The target is the bacterial endoribonuclease YbeY.

Target sequence: MAVLIKNSQRLMKLNRSAIARVTGELLASLKLDDRDLSILLVDDRKIAVMNRDFFGKDRPTNVISFSYLDGMPGEAVGDIIISVERADDEAREADIPFYERLFGLIVHGLVHIMGYDHVKGASEARKMRYREKKLMGLVLEHPVFRALVE

Starting binder: MDILEMLKKLLKLFGIDPKDAEKDIEDFKKKVEKRKKNGKSSSRSFLFKLMMRLFMELLQRSDDQ

In silico complex, binder last:
Amino acid sequence: MAVLIKNSQRLMKLNRSAIARVTGELLASLKLDDRDLSILLVDDRKIAVMNRDFFGKDRPTNVISFSYLDGMPGEAVGDIIISVERADDEAREADIPFYERLFGLIVHGLVHIMGYDHVKGASEARKMRYREKKLMGLVLEHPVFRALVE
Amino acid sequence: MDILEMLKKLLKLFGIDPKDAEKDIEDFKKKVEKRKKNGKSSSRSFLFKLMMRLFMELLQRSDDQ
């Protein structure tokens, strides 16, 4: 299996191998490491067009995810599309390292792929936040992540 | 919007001429038709996911921009 990263933005230079390494270990912790995950890195313009054209919404978004676990046998668990531009803006607003915010969005996408969804009510939203916190804990302690943020 | 038109729009957004993916688009059409002939109910959500998988595969094969 592989974490397949496609860069479709030129605003930031990114360490794609480090992103794939840490994300792969998240997949292993979820026992999803036998299948592929695709991550598409875009700017705000591209993610807004994608969101508008497919969801009929014209509002900012930082991450879009699609799950393939629910009846699509095969080689992929899901797709995660992230605006690197939005992630950078959010990291600066929160005064945290860029890669901390970026992995926060990857974790959010993974939890959504697993089928946890805030729309299903308060109990499900609480489970989602708990899952995100646990995965983010693995990220924050990972030596490759620590090297990215120094 | 039609699923095929969504695919072509996504390809154009990412700098991929749909003409360069004609064979893959035709294979996708055949896959969708085969599912209909076999009596499989294919929701718009499922067809969208199939389209997204093709789009991501085509994008992975293209040069970075």
């Amino acid at each position: 299996m592989a974490v397949l990263i496609k860069n479709s933005q030129r605003l930031m230079k990114l360490n794609r191998s480090a992103i794939a390494r840490v994300t792969g270990e998240l997949l292993a912790s979820l026992k999803l490491d036998d299948r592929d995950l695709s991550i598409l890195l875009v700017d705000d313009r591209k993610i807004a067009v994608m969101n508008r054209d497919f969801f009929g919404k014209d509002r900012p978004t930082n991450v879009i995810s699609f799950s393939y676990l629910d009846g699509m046998p095969g080689e992929a668990v899901g797709d995660i599309i992230i605006s690197v531009e939005r992630a950078d803006d959010e990291a600066r607003e929160a005064d945290i390292p860029f890669y901390e915010r970026l992995f926060g969005l990857i974790v959010h996408g993974l939890v959504h792929i697993m089928g946890y969804d805030h729309v299903k009510g308060a109990s499900e939203a609480r489970k989602m936040r708990y899952r995100e916190k646990k995965l983010m804990g693995l990220v924050l302690e990972h030596p490759v992540f620590r090297a990215l943020v120094e | 919007m039609d699923i095929l038109e969504m695919l072509k729009k996504l390809l154009k957004l990412f700098g991929i001429d749909p003409k360069d993916a004609e064979k893959d688009i035709e294979d996708f059409k055949k896959k969708v038709e085969k599912r209909k002939k076999n009596g499989k109910s294919s929701s718009r959500s499922f067809l969208f996911k199939l389209m997204m998988r093709l789009f991501m595969e085509l994008l992975q094969r293209s040069d970075d921009q």

All structures here were modelled, and every outcome is a prediction drawn from a computed interface score, not a measurement.

## Step 1: F48A/M52Q

Binder F48 lay against target F54 and F66, and binder M52 against F66. Swapping both was predicted to be neutral, so the starting design remained the running best. A48 kept only F54, while Q52 touched both rings and hydrogen-bonded to target D79, possibly offsetting the lost aromatic bulk.

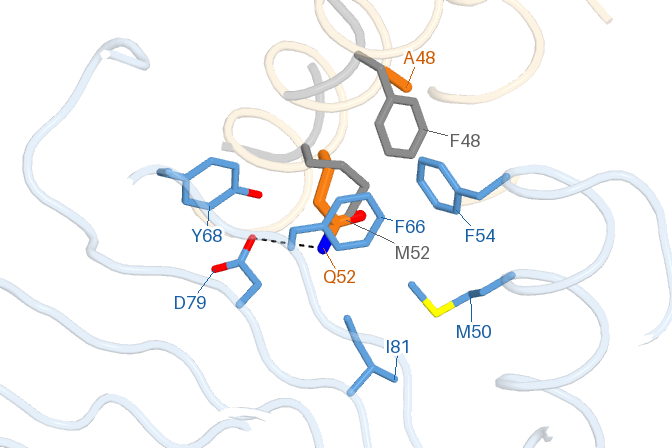
Binder M52Q and F48A near target F54, F66 and D79, with old side chains gray, new ones orange and target residues blue. Each close-up shows one of several predicted models, with close polar atoms joined by dashes; the description keeps to bonds found in a majority of the models.

## Step 2: L13F/F55G

Binder L13 rested on target K46 and V49, and binder F55 grazed target L40. The modelled interaction got weaker. F13 reached target L40, K46 and M50, but neighboring binder F14 lost target S8 and V42, and G55 made no stable contact. Crowding by the new ring or loosening of the helix by glycine could be responsible.

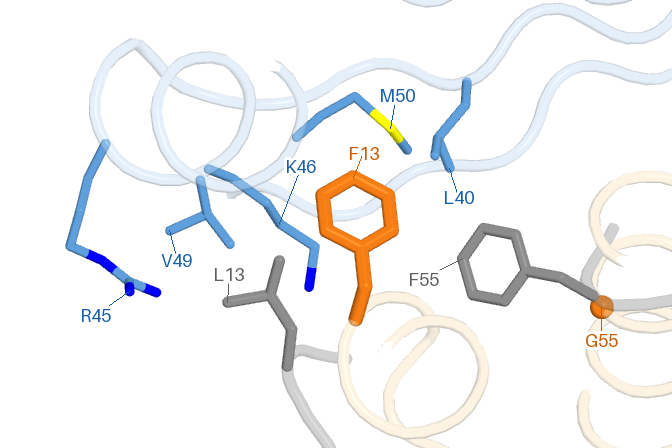
Binder L13F and F55G with target L40, K46, V49 and M50.

## Step 3: L13V/F48Y

These swaps replaced the binder leucine on target K46 and V49 and the phenylalanine on target F54 and F66. The calculation showed no clear preference. V13 only brushed the target helix, and Y48 retained F54 but not F66, suggesting that both sites tolerate some loss of packing.

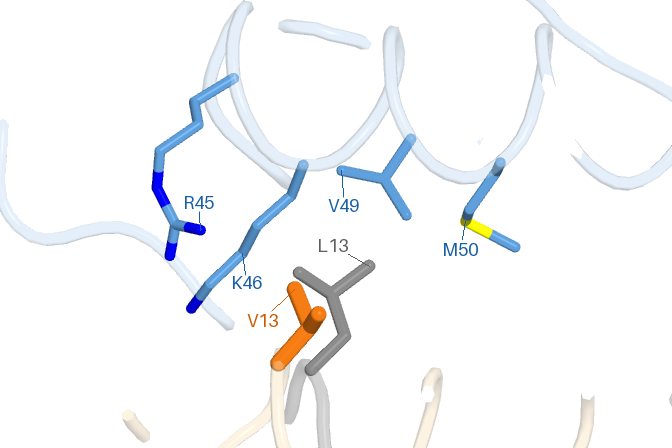
Binder L13V beside target R45, K46, V49 and M50.

## Step 4: R53N/Q65D

Binder R53 lay on target Y68 and formed a salt bridge with target D79, while binder Q65 had a backbone hydrogen bond with target R10. The variant was inferior by the score. N53 scarcely reached Y68, D65 had no lasting contact, and binder S62 lost its hydrogen bond to target K6. Giving up these contacts without replacement probably explains the decline.

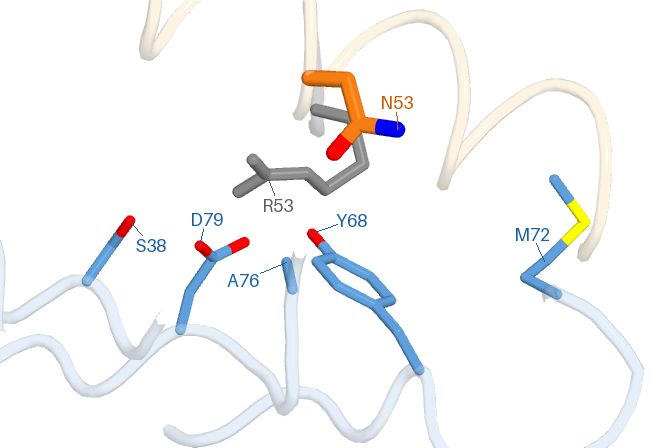
Binder R53N near target Y68 and D79.

## Step 5: R53Q/M56R

Binder R53, the partner of target Y68 and D79, was changed together with M56, which covered target L40. The pair underperformed in silico. R56 took over the salt bridge to D79 but left L40, Q53 held no steady contact, and binder K49 lost its hydrogen bond to the target S67 backbone. The relocated charge apparently could not make up for these losses.

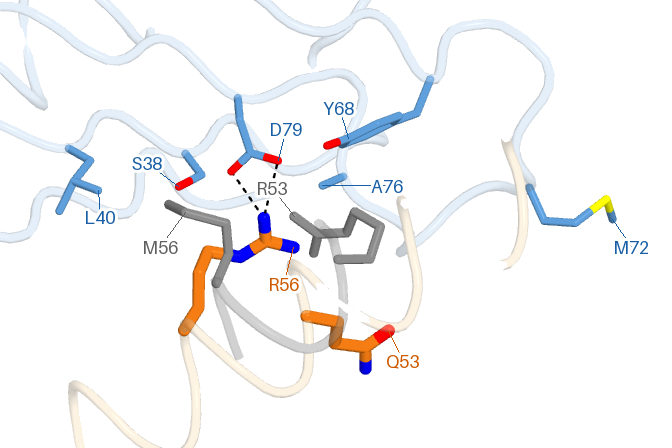
Binder M56R and R53Q with target S38, L40, Y68 and D79.

## Step 6: R53N/D64P

The binder arginine on target Y68 and D79 again became asparagine, now alongside a swap of D64, which skimmed target K6 and N7. This combination was strongly disfavored by the calculation. N53 again barely met Y68, P64 made no stable contact, and binder L59 and S62 both lost backbone hydrogen bonds with K6. The steeper fall than in step 4 suggests that proline disturbed the end of the helix.

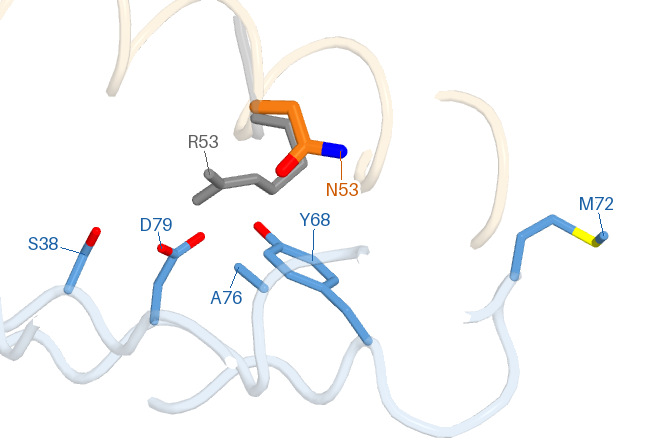
Binder R53N among target S38, Y68, M72 and D79.

## Step 7: F14L/M52P

Binder F14 nestled among target S8, L40, V42, K46 and M50, and binder M52 touched target F66. The modelled interaction became much weaker. L14 kept L40, K46 and M50, and P52 met target F54 and F66, but binder F48 lost F66 and binder K49 lost its bond to target S67. A proline within the third helix plausibly distorted this binding face, although its effect was not isolated.

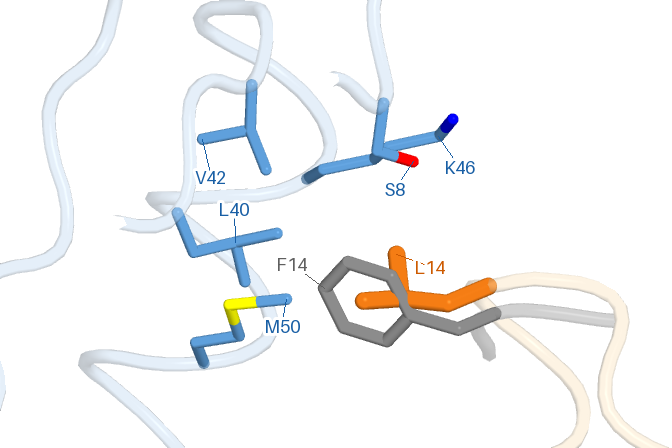
Binder F14L with target S8, L40, V42, K46 and M50.

## Step 8: L50M/E57D

Binder L50 only grazed target M72, and binder E57 had no persistent target contact. Performance in silico was essentially unchanged. The methionine was as marginal as the leucine, and D57 stayed unengaged, as might be expected of conservative swaps at the periphery.

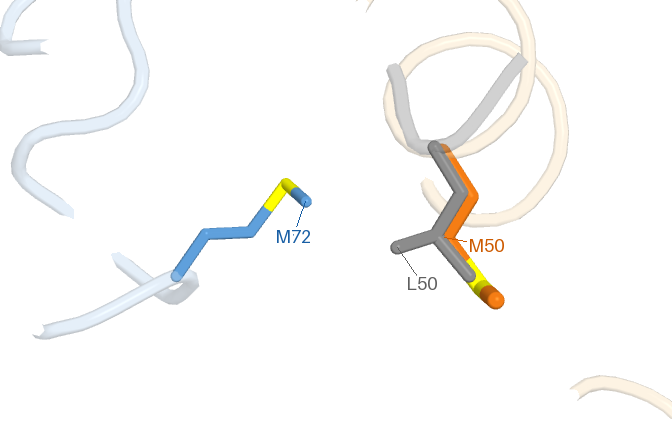
Binder L50M next to target M72.

## Step 9: R53Q/D63L

Binder R53 still held target Y68 and D79, whereas binder D63 made only slight contact with target K6. The variant was superior by the score and became the running best, carrying both swaps forward.

Q53 gave up the salt bridge but kept Y68 and hydrogen-bonded to the backbone of target P73. L63 lay along K6, whose long aliphatic stem can accommodate a nonpolar neighbor. Binder L50 gained P73 and binder M56 gained K6 and D79, while the backbone hydrogen bonds from binder L59 and S62 to K6 disappeared. Broader packing may have outweighed the lost polar contacts. Since R53Q also appeared in step 5, any benefit from it seems to depend on its companions.

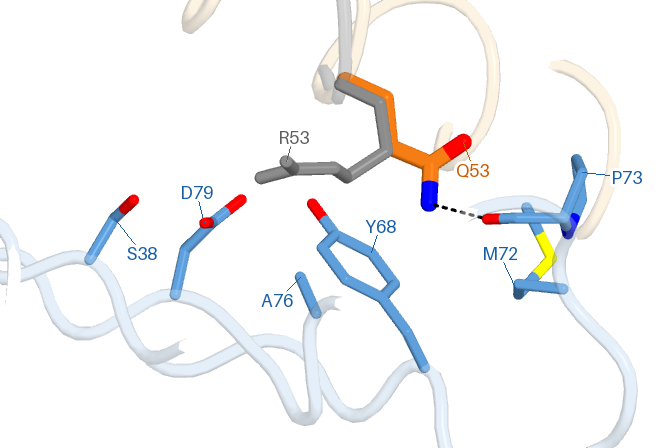
Binder R53Q with target Y68, M72, P73 and D79.

## Step 10: F14M/F48W

In the new running best, binder F14 still occupied the site around target S8, L40, V42, K46 and M50, and binder F48 touched target F55 and F66. The swaps were predicted to be deleterious. M14 retained only L40 and K46, and W48 touched target F54 instead of its former partners. Tryptophan may have been too bulky to settle against F66, though the methionine could share responsibility.

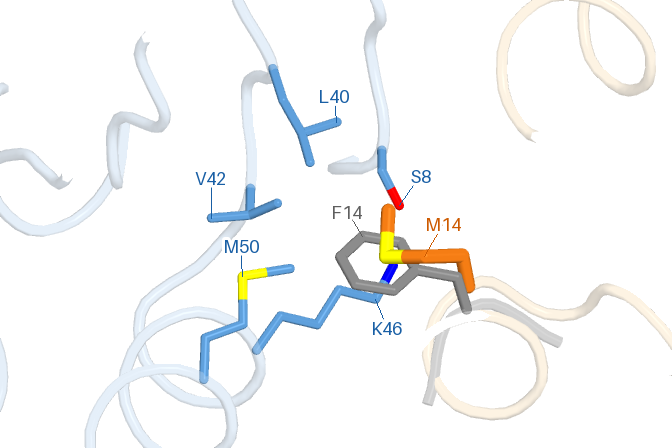
Binder F14M facing target S8, L40, V42, K46 and M50.

## Step 11: F14V/F48I

The same binder phenylalanines, one beside target L40 and M50 and the other on target F55 and F66, were exchanged for branched aliphatic residues. This design outperformed the running best in silico and replaced it, so both swaps were retained.

I48 fitted against target F54 and F66, while V14 merely brushed target S8. Binder L13 gained target M50, binder M1 reached target D53, and binder R44 hydrogen-bonded to the D53 backbone. Smaller side chains may have let the binder settle closer around D53 and F54. The contacts do not fully explain why losing so much packing at position 14 was tolerated, and neither swap can be credited alone.

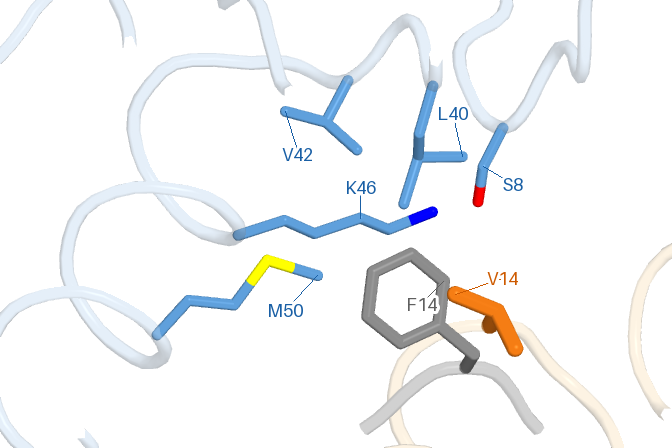
Binder F14V at the site lined by target S8, L40, V42, K46 and M50.

## Step 12: I48R/Q53Y

Binder I48 sat on target F54 and F66, and binder Q53 touched target Y68 and bonded to the P73 backbone. The variant was far inferior by the score. R48 left both rings for target F55, Y53 engaged Y68 but lost the P73 bond, and binder M1, K9 and R44 lost contacts with target D53. Placing a charge on an aromatic patch probably added to the cost of the missing hydrogen bond.

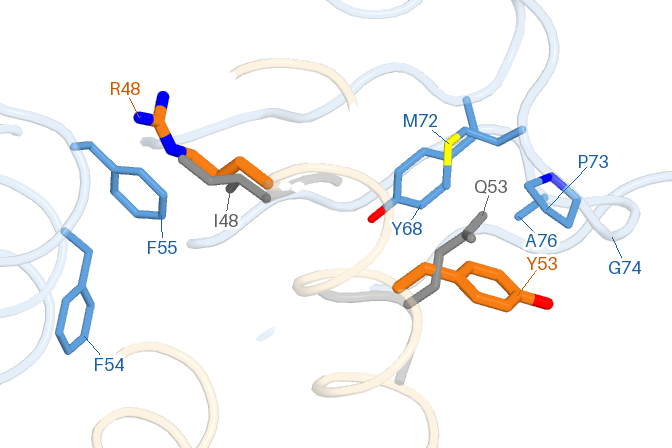
Binder Q53Y and I48R with target F54, F55, Y68 and P73.

## Step 13: L13R/M52L

Binder L13 covered target K46, V49 and M50, and binder M52 lay on target F54 and F66. The calculation heavily disfavored the swaps. No reliable binding arrangement emerged, so new contacts could not be assigned. Arginine would bring positive charge to a nonpolar patch beside target R45 and K46, a plausible cause, though L52 may also have contributed.

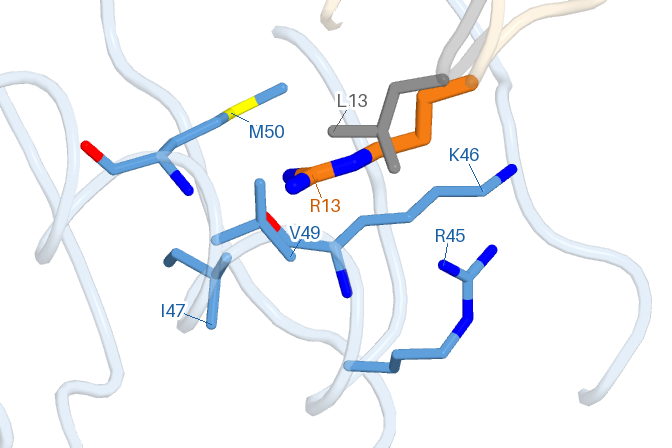
Binder L13R, overlaid on the earlier design's pose, near target R45, K46, V49 and M50.

## Step 14: K9E/Q53F

Binder K9 formed a salt bridge with target D53, and binder Q53 contacted target Y68 and P73. Changing both weakened the modelled interaction. E9 moved to target F54, likely repelled by D53, which also lost binder M1 and R44. F53 stayed on Y68 and made a backbone hydrogen bond there, but its ring could not reproduce glutamine's bond to P73.

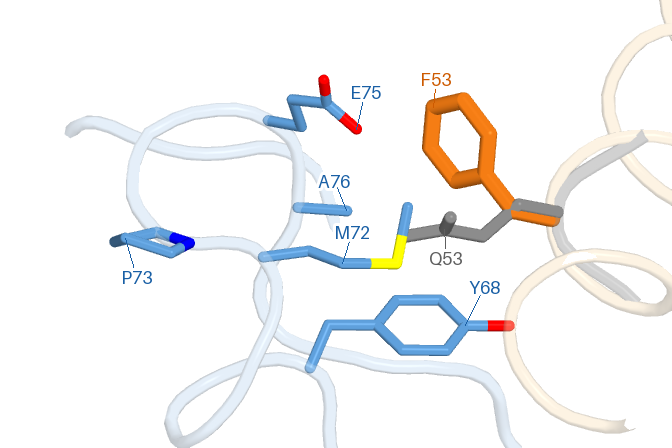
Binder Q53F near target Y68, M72 and P73.

## Step 15: K9S/D27A

The binder lysine paired with target D53 was swapped along with D27, which had no steady target contact in the second helix. The predicted effect was neutral, and neither swap was kept. S9 hydrogen-bonded to D53 and A27 remained unengaged, suggesting that an uncharged donor can stand in for the salt bridge.

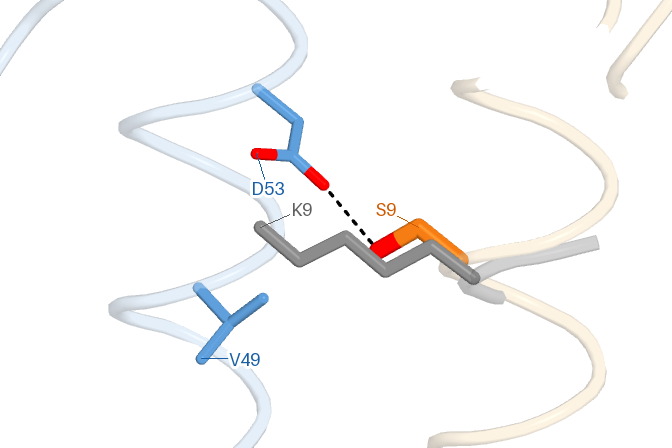
Binder K9S beside target V49 and D53.

## Step 16: L10K/L13A

Binder L10 rested on target M50 and F54, and binder L13 on target K46, V49 and M50. The pair underperformed severely in silico. The model could no longer place the binder with confidence. Charging one leucine site and truncating the other probably removed the first helix's hydrophobic anchor.

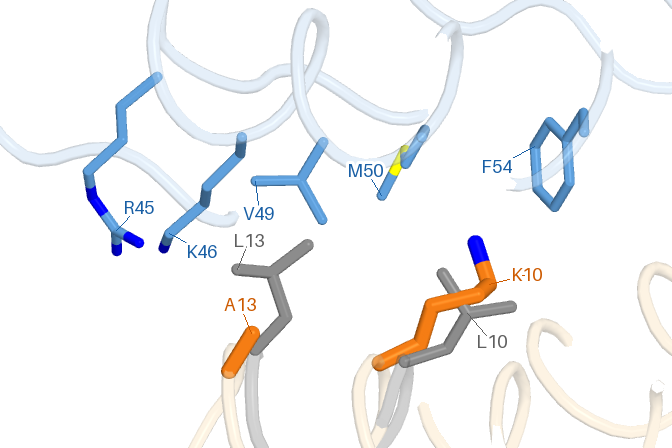
Binder L13A and L10K, superimposed on the earlier design's pose, with target K46, V49, M50 and F54.

## Step 17: L4V/L58I

Neither binder L4 nor binder L58 touched the target consistently. The variant was comparable by the score, and the running best stood. V4 and I58 also stayed off the interface, which likely explains the lack of effect.

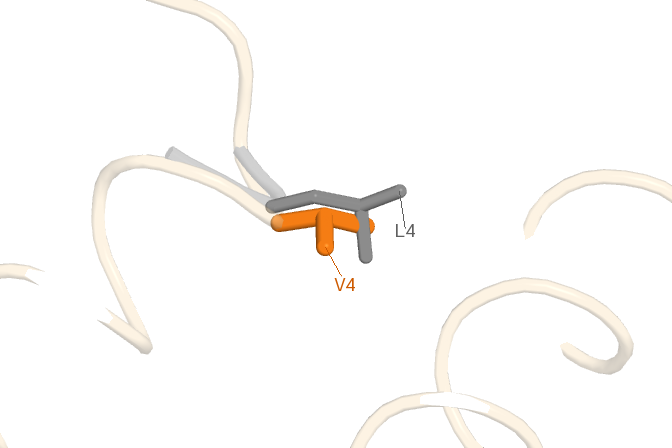
Binder L4V, with no target residue close enough to be drawn.

## Step 18: F46M/Q53F

Binder F46 lay against target M72, while binder Q53 touched target Y68 and bonded to P73. These swaps were predicted to be deleterious. M46 kept M72 and F53 packed against Y68 and P73, but the P73 hydrogen bond vanished, as did the bond from binder R44 to target D53. Every aromatic tried at position 53 lost the P73 bond and accompanied a decline, though always with a second swap.

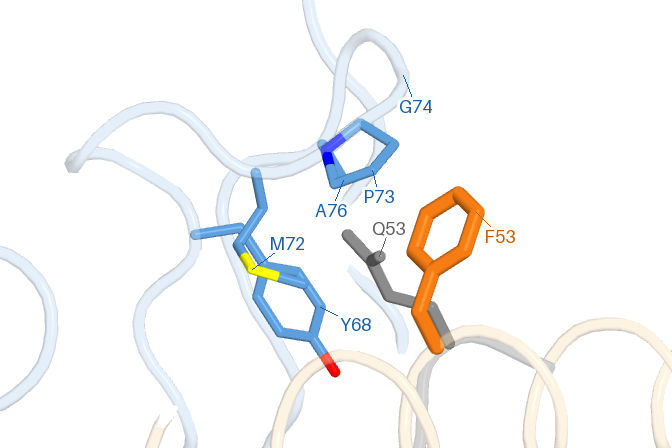
Binder Q53F with target Y68, M72, P73 and A76.

## Overall best design

The design from step 11, carrying F14V/F48I/R53Q/D63L, was the overall best. It was superior to the start by the score, and its interface was confidently modelled.

Final binder: MDILEMLKKLLKLVGIDPKDAEKDIEDFKKKVEKRKKNGKSSSRSFLIKLMMQLFMELLQRSLDQ

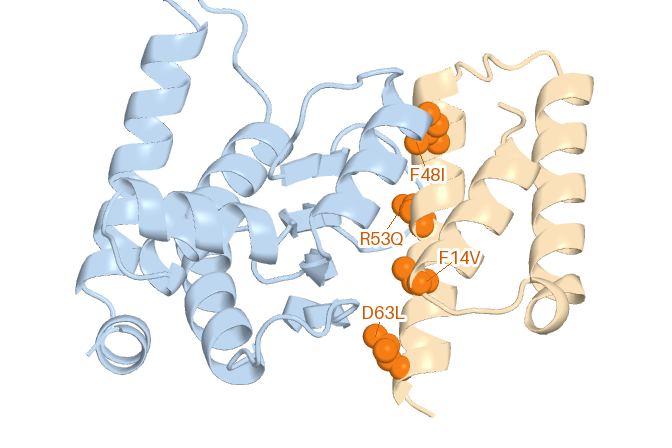
The final complex, with the target pale blue, the binder pale orange and side chains that differ from the start as orange spheres.

## What the predictions favor

The predictions favored a mainly hydrophobic interface carried by the binder's first and third helices. Binder M6, L10 and L13 covered the target helix from K46 to F54, with valine also tolerated at 13. Binder I48, M51 and M52 occupied the aromatic patch of target F54 and F66, and the best design paired the compact I48 with a small V14. Binder F55, M56 and L59 covered target L40, L63 lay along target K6, and binder F46 and L50 met the target loop around M72.

Polar side chains were favored around this core: lysine or serine at binder position 9 for target D53, R44 for the D53 backbone, K49 for the target S67 backbone, and, in the company of L63, Q53 for the target P73 backbone.

Because swaps came in pairs, the cautions are inferences. The calculations argued against charges at the nonpolar binder positions 10, 13, 48 and 56, an acid at 9, asparagine or aromatics at 53, and proline or glycine in the third helix.